Target, a thioesterase domain-containing protein from Betaproteobacteria (possibly a single domain of it): MSARDPLIPADPDFAAAIRRGTLGMPIARFFGVEFTDIRPGHLEAVLPYRDELSYRPGHFQGTAVSAVAYFAATSALSTLLAADRIGLTLDQNVKFLAPAVGEKLVARGRVISAGHSISVGASDVYAVKDGKETLCATAQVTVRNVDRKKLEG

Starting binder, a 120-residue nanobody (VHH): QVQLQESGGGLVQAGGSLRLSCAASGSTFRIILMGWYRQAPGKQRELVAAINSKGKTAYANSVKGRFTISRDNAANTVYLQMNSLKPEDTAVYYCNVYVSRSRDTVETYWGQGTQVTVSS

Backbone model:
Amino acid sequence: MSARDPLIPADPDFAAAIRRGTLGMPIARFFGVEFTDIRPGHLEAVLPYRDELSYRPGHFQGTAVSAVAYFAATSALSTLLAADRIGLTLDQNVKFLAPAVGEKLVARGRVISAGHSISVGASDVYAVKDGKETLCATAQVTVRNVDRKKLEG
Amino acid sequence: QVQLQESGGGLVQAGGSLRLSCAASGSTFRIILMGWYRQAPGKQRELVAAINSKGKTAYANSVKGRFTISRDNAANTVYLQMNSLKPEDTAVYYCNVYVSRSRDTVETYWGQGTQVTVSS
């Protein structure tokens, strides 16, 4: 993350907006994702284990790992976005580094570059077992920022 | 390591003023963002005000016009002037800093918190 980019939030009420908008989505409720730390340019997301997210007992399937990585990275970008802007994801790249085994996943999202039109976010995903975190995936996302009015009409 | 020393909290009557300070000390570092957060009982911690290395500021809507954040770069200190205080401003206030020790390394630190209580 570049230390030269402004880290000042354009919407100081970003945490409430992100919880309402992102965690209110039916897909977020389906996964059961929670946000445990929301700060300018940073977001920690937690995904509790459920058998529906597994490929075998105790093992998160890669799409669940990708989902929490996505939520963390894109929502970290949203912490810097003005209230009248929205990010539309252009791509996500995920590298799976180790089996995702444990009672939950913790994804820590951050801003790589916050541009007016294009932003890049990243996240690292940890599987938590018996209190120990193991890095199991890393991801980057590219987002196009647009005015909400342009999407409405 | 960066150590944060917060001060300035306390009990004040509604309509009064307090000034919070947070001084950062330690090994060589560059502060890129300083801010104040608050947490009232049963509520989530929320941003109150922030100031970046270029002096740009952001304020929660609930405090705009009443609170002013400023920084003294030579002293690595951030201040929060809180005027026209209301009972709903009652909370523990935390200083948070983002520091850089290299181009690609950003670390964050929290203060221990200082209580602000506004009586009606």
């Amino acid at each position: 993350m570049s230390a030269r980019d402004p880290l000042i939030p354009a919407d100081p009420d970003f945490a409430a907006a992100i919880r309402r908008g992102t965690l209110g989505m039916p897909i977020a409720r389906f996964f059961g994702v929670e946000f445990t730390d929301i700060r300018p340019g940073h977001l920690e997301a937690v995904l509790p284990y459920r058998d529906e997210l597994s490929y075998r007992p105790g093992h998160f399937q890669g799409t669940a790992v990708s989902a929490v990585a996505y939520f963390a990275a894109t929502s970290a970008l949203s912490t810097l976005l003005a209230a009248d802007r929205i990010g539309l994801t252009l791509d996500q790249n995920v590298k799976f580094l180790a089996p995702a085994v444990g009672e939950k996943l913790v994804a820590r999202g951050r801003v790589i570059s916050a541009g007016h039109s294009i932003s890049v976010g990243a996240s690292d995903v940890y599987a938590v077992k018996d209190g120990k975190e193991t890095l199991c995936a890393t991801a980057q996302v590219t987002v196009r920022n647009v005015d909400r009015k342009k999407l409405e009409g | 390591q960066v150590q944060l020393q917060e001060s300035g909290g306390g009990l004040v009557q509604a309509g009064g003023s307090l000034r919070l300070s947070c001084a950062a000390s330690g090994s060589t570092f560059r502060i890129i963002l300083m801010g104040w957060y608050r947490q009232a009982p049963g509520k989530q911690r929320e941003l109150v005000a922030a100031i970046n290395s270029k002096g740009k500021t952001a304020y929660a809507n609930s405090v705009k016009g009443r609170f002013t954040i400023s920084r003294d770069n030579a002293a690595n200190t951030v201040y929060l002037q809180m005027n026209s205080l209301k009972p709903e401003d009652t909370a523990v206030y935390y200083c948070n800093v983002y520091v850089s020790r290299s181009r690609d390394t950003v670390e964050t630190y929290w203060g221990q918190g200082t209580q602000v209580t506004v009586s009606s």

The site combined a loop near the target's N terminus (Leu7, Ile8, Pro9, Pro12, Asp13), the helical residues Phe14 and Arg19, and a strand carrying Arg39, followed by Pro40. In the starting model, the nanobody's framework placed Tyr37 and Trp110 against target Arg39 and Leu47 against Phe14, while its Gln44 and Asn61 hydrogen-bonded to Arg19 and Asp13, respectively. From the binder's loops, Leu33 met target Leu7 and Pro40, Ala58 met Ile8 and Pro9, and Val106 met Met1. Binder Tyr98 lay against target Leu7 and hydrogen-bonded to the Pro40 backbone.

All structures were computer models, and every effect on binding was predicted by scoring them, with nothing measured. Residues are numbered sequentially along each chain, without an antibody numbering scheme.

Thr108Ser, in the binder's CDR3, was predicted to boost binding over the starting design. Threonine had only grazed target Arg39, whereas serine formed a hydrogen bond with it. Both carry a hydroxyl, so losing the methyl group probably let that hydroxyl turn toward the arginine's guanidinium group. This variant became the current lead.

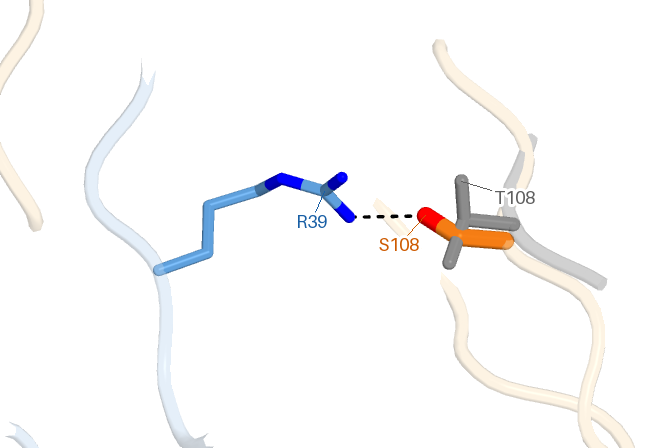
Thr108Ser beside target Arg39, with the old side chain in gray, the new one in orange and the target in blue. Throughout, dashed lines are the polar contacts of just the one model drawn; the description keeps to bonds found in a majority of the models.

Ala58Ser, in CDR2, came out behind the current lead in the prediction. Serine kept alanine's packing against target Ile8 and Pro9 and added a hydrogen bond to the Pro9 backbone. That bond may not have repaid the cost of stripping water from a hydroxyl in a nonpolar patch. Alanine stayed.

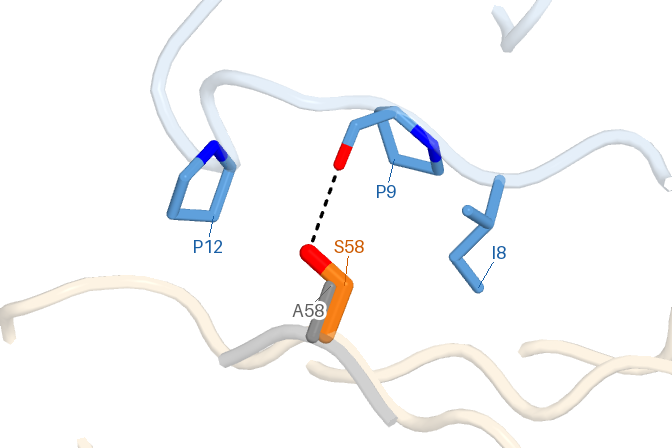
Ala58Ser with target Ile8, Pro9 and Pro12.

The CDR2 mutation Asn52Ser was predicted to be tolerated, with no real gain. Asparagine had brushed target Pro6, Leu7 and Ile8, and serine settled against Ile8. Binder Leu33 also gained contact with Ile8 while Ala58 lost it, which suggested that packing had merely been redistributed. The mutation was not kept.

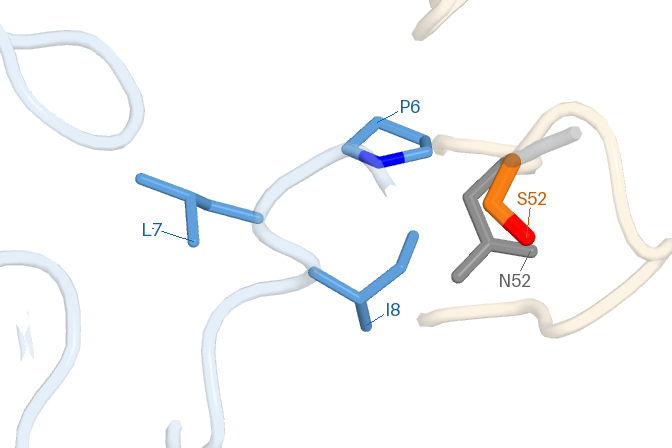
Asn52Ser with target Pro6, Leu7 and Ile8.

With Ser108Gly in CDR3, predicted affinity was far lower. Glycine removed the hydroxyl that had bonded to target Arg39, and the variant could not be placed reliably on the target. Threonine had managed without that bond, so glycine's extra backbone flexibility may have contributed too. Serine was retained.

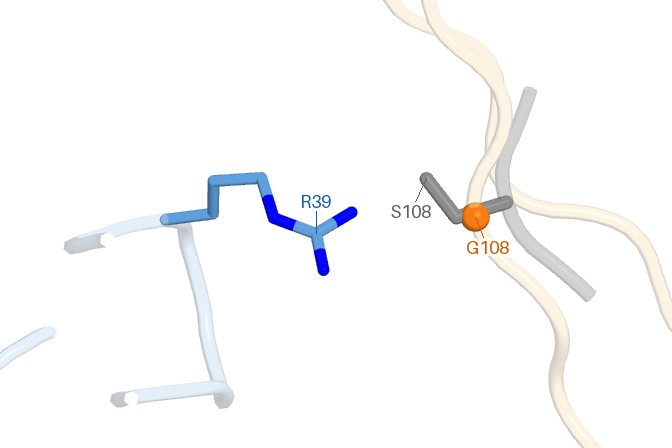
Ser108Gly next to target Arg39.

Tyr98Leu, also in CDR3, was predicted to diminish binding. Tyrosine had rested on target Leu7 and Pro40 and hydrogen-bonded to the Pro40 backbone; the shorter leucine, lacking a hydroxyl, leaned on Arg39 instead. Elsewhere, binder Leu47 gained packing with target Pro12, Asn96 with Arg39, and Asn52 bonded to the Leu7 backbone. However, binder Asn61 lost its hold on Asp13, and Ser108 its bond to Arg39. The new contacts apparently did not make up for these losses, and the variant was dropped.

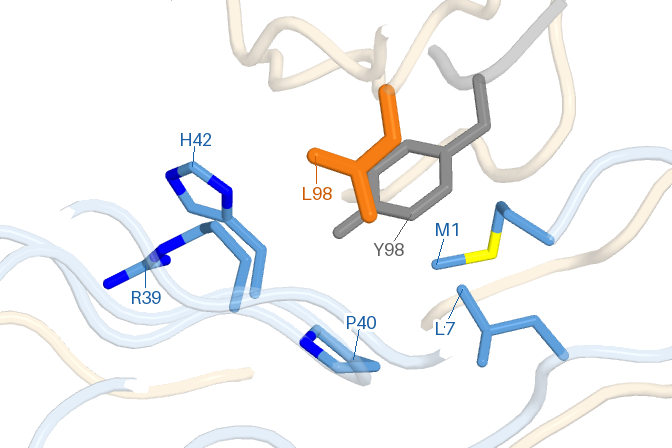
Tyr98Leu among target Met1, Leu7, Arg39, Pro40 and His42.

Tyr59Ile, in CDR2, came out ahead in the prediction. Both side chains made only glancing contact with target Pro12, so local contacts did not explain the gain. Binder Asn52 did acquire a hydrogen bond to the target's Leu7 backbone, perhaps because the beta-branched isoleucine shifted how CDR2 sat. The current lead now carried Tyr59Ile/Thr108Ser.

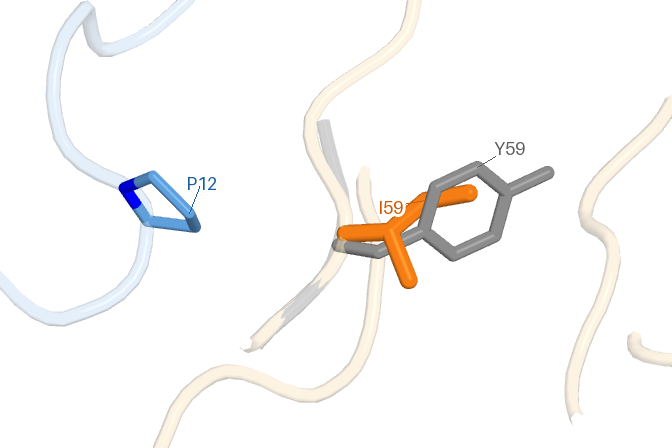
Tyr59Ile near target Pro12.

Lys56Ile left predicted affinity about where it was. This CDR2 lysine had skimmed target Ile8, and isoleucine packed against it. Pairing nonpolar side chains is chemically reasonable, but this contact may have been too exposed to add much. The lead kept its lysine.

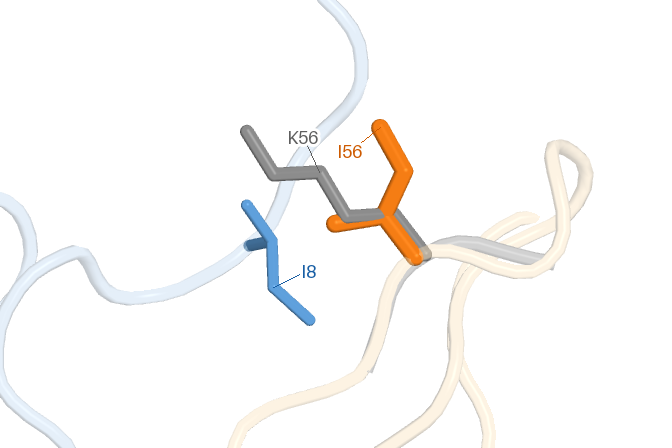
Lys56Ile beside target Ile8.

Ala58Gly was far inferior by the score and was discarded. Alanine's packing against target Ile8 and Pro9 gave way to faint contact with Ile8 and Pro12. Binder Asn52 lost its bond to the Leu7 backbone, although Asn61 gained a backbone hydrogen bond with target Asp13. Taken with the serine result, this suggested that a plain methyl group suited this CDR2 position, filling space without adding polarity or flexibility.

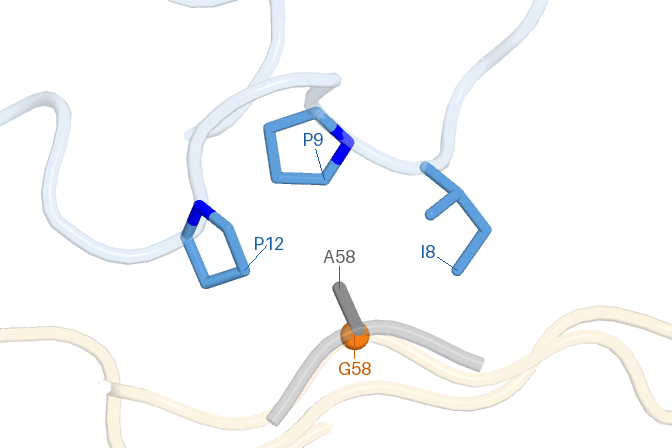
Ala58Gly with target Ile8, Pro9 and Pro12.

At the base of CDR3, Asn96Gln was predicted to be damaging. Either amide only just reached target Arg39, so the contacts offered no explanation. The longer glutamine might have crowded the binder residues gathered around that arginine. Asparagine remained.

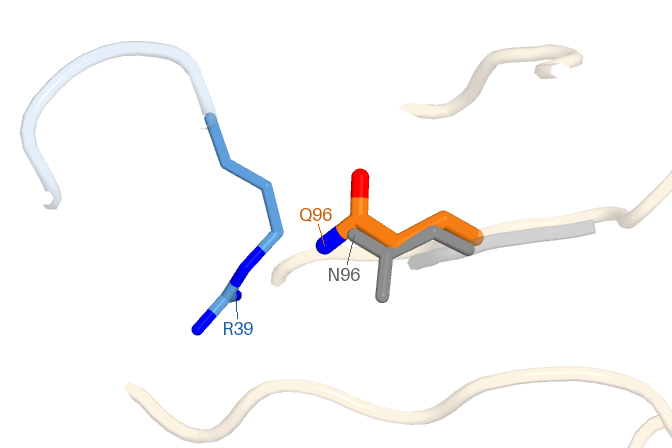
Asn96Gln near target Arg39.

Val106Thr, in CDR3, came out about level with the current lead in the prediction. Valine had touched target Met1 in the starting model but had no persistent partner in the lead, and threonine found none either. A polar side chain of similar shape seemed to matter little there, and it was not adopted.

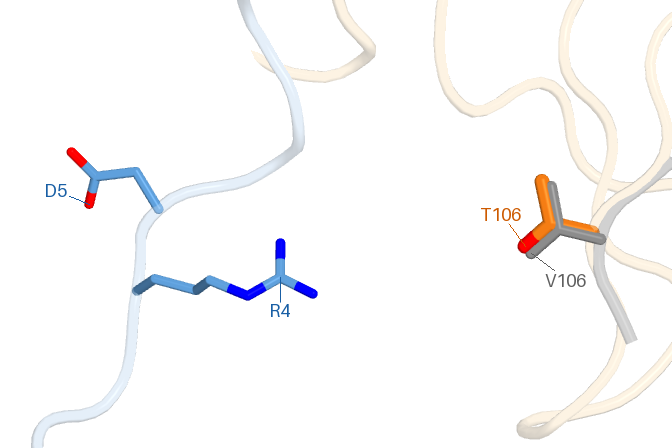
Val106Thr with target Arg4 and Asp5.

Asp104Phe made no appreciable difference to predicted binding. Both CDR3 side chains merely brushed target Met1, although binder Tyr98 gained packing with Met1 and Val106 with Ala3. Chain ends are often mobile, which could explain why extra contact with the target's N terminus brought no benefit. The lead was unchanged.

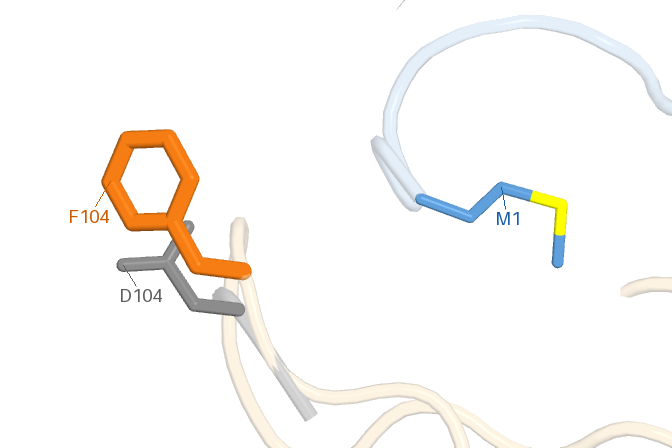
Asp104Phe beside target Met1.

The neighboring mutation Arg103Gln was neutral by the score. Arginine's slight contact with target Met1 disappeared, and glutamine made no lasting contact in its place. The positive charge appeared dispensable, but the mutation was not carried forward.

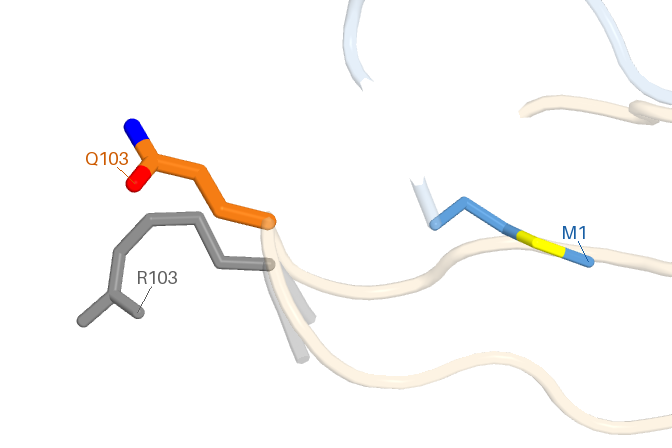
Arg103Gln with target Met1.

Tyr98Lys was predicted to diminish binding sharply. It removed the ring and hydroxyl that had engaged target Pro40 and its backbone, and modelling gave no trustworthy arrangement of the complex. Leucine had also fallen short, so the loss of tyrosine itself probably mattered, and a positive charge near target Arg39 may have added repulsion. Tyrosine stayed.

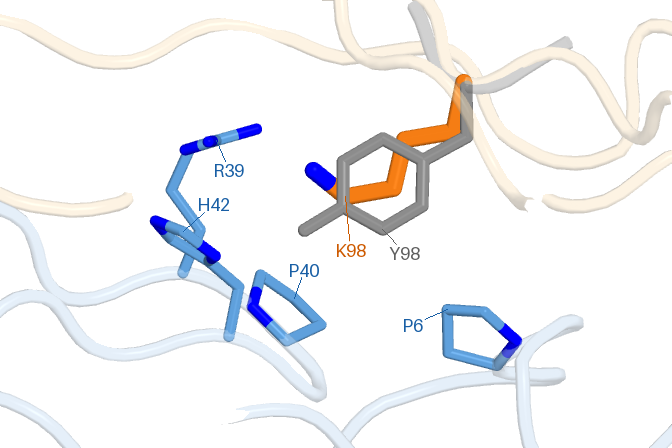
Tyr98Lys, superimposed on the earlier design's pose, with target Pro6, Arg39, Pro40 and His42.

Ser108Glu fell far behind in the prediction and was set aside. Glutamate could in principle have replaced serine's hydrogen bond to target Arg39 with a salt bridge, but no dependable binding mode emerged. One plausible reading was that the position had too little room for a long, charged side chain.

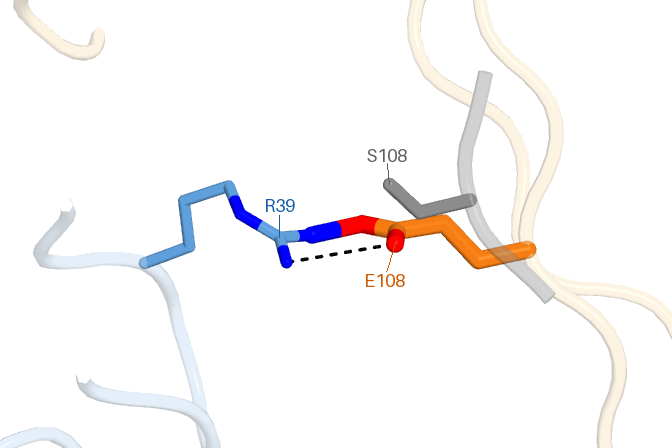
Ser108Glu next to target Arg39.

With Arg103Ile, predicted affinity was essentially unchanged. Isoleucine grazed target Met1 much as arginine had. Charged, polar and nonpolar residues had all fared alike here, consistent with a CDR3 position at the fringe of the interface. The mutation was not kept.

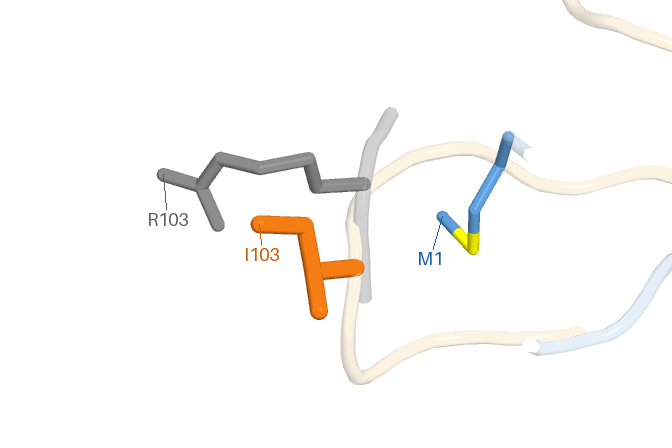
Arg103Ile with target Met1.

The best design overall was Tyr59Ile/Thr108Ser. Its predicted affinity was far higher than that of the starting nanobody, and its interface was modelled with moderate confidence.

Final binder: QVQLQESGGGLVQAGGSLRLSCAASGSTFRIILMGWYRQAPGKQRELVAAINSKGKTAIANSVKGRFTISRDNAANTVYLQMNSLKPEDTAVYYCNVYVSRSRDTVESYWGQGTQVTVSS

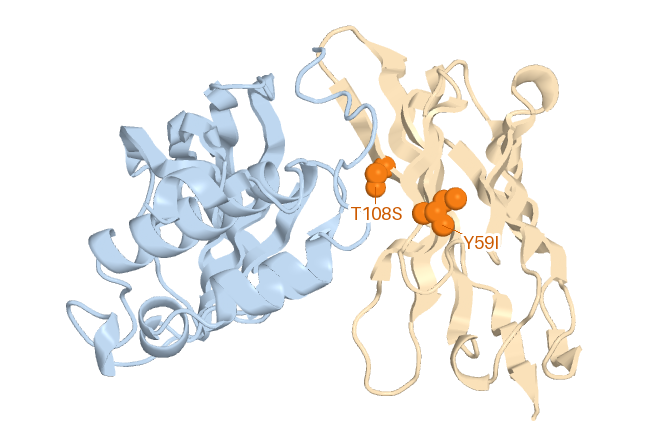
The whole final complex, with the target in pale blue, the binder in pale orange and the side chains of Tyr59Ile/Thr108Ser as orange spheres.

The predictions favored a binder that engaged target Arg39 and Pro40 with aromatic rings and well-placed hydroxyls: Tyr37, Trp110 and Ser108 at the arginine, and Tyr98, joined by Leu33, at the proline. Along the target's Leu7 to Pro12 loop, they favored a small nonpolar alanine at binder position 58 and isoleucine over tyrosine at 59, with Asn52 reaching the Leu7 backbone. Framework residues Gln44, Leu47 and Asn61 completed the modelled interface at target Arg19, Phe14 and Asp13, though they were never varied.

The changes to avoid, by these predictions, were glycine or serine at binder position 58, glutamine at 96, leucine or lysine at 98, and glycine or glutamate at 108. Positions 56, 103, 104 and 106 accepted the substitutions tried without benefit, as did 52 before its bond to Leu7 formed. An extra hydrogen bond, hydrophobic contact or complementary charge was not enough in itself, and the predictions appeared to reward side chains whose size and polarity both matched their place on the target.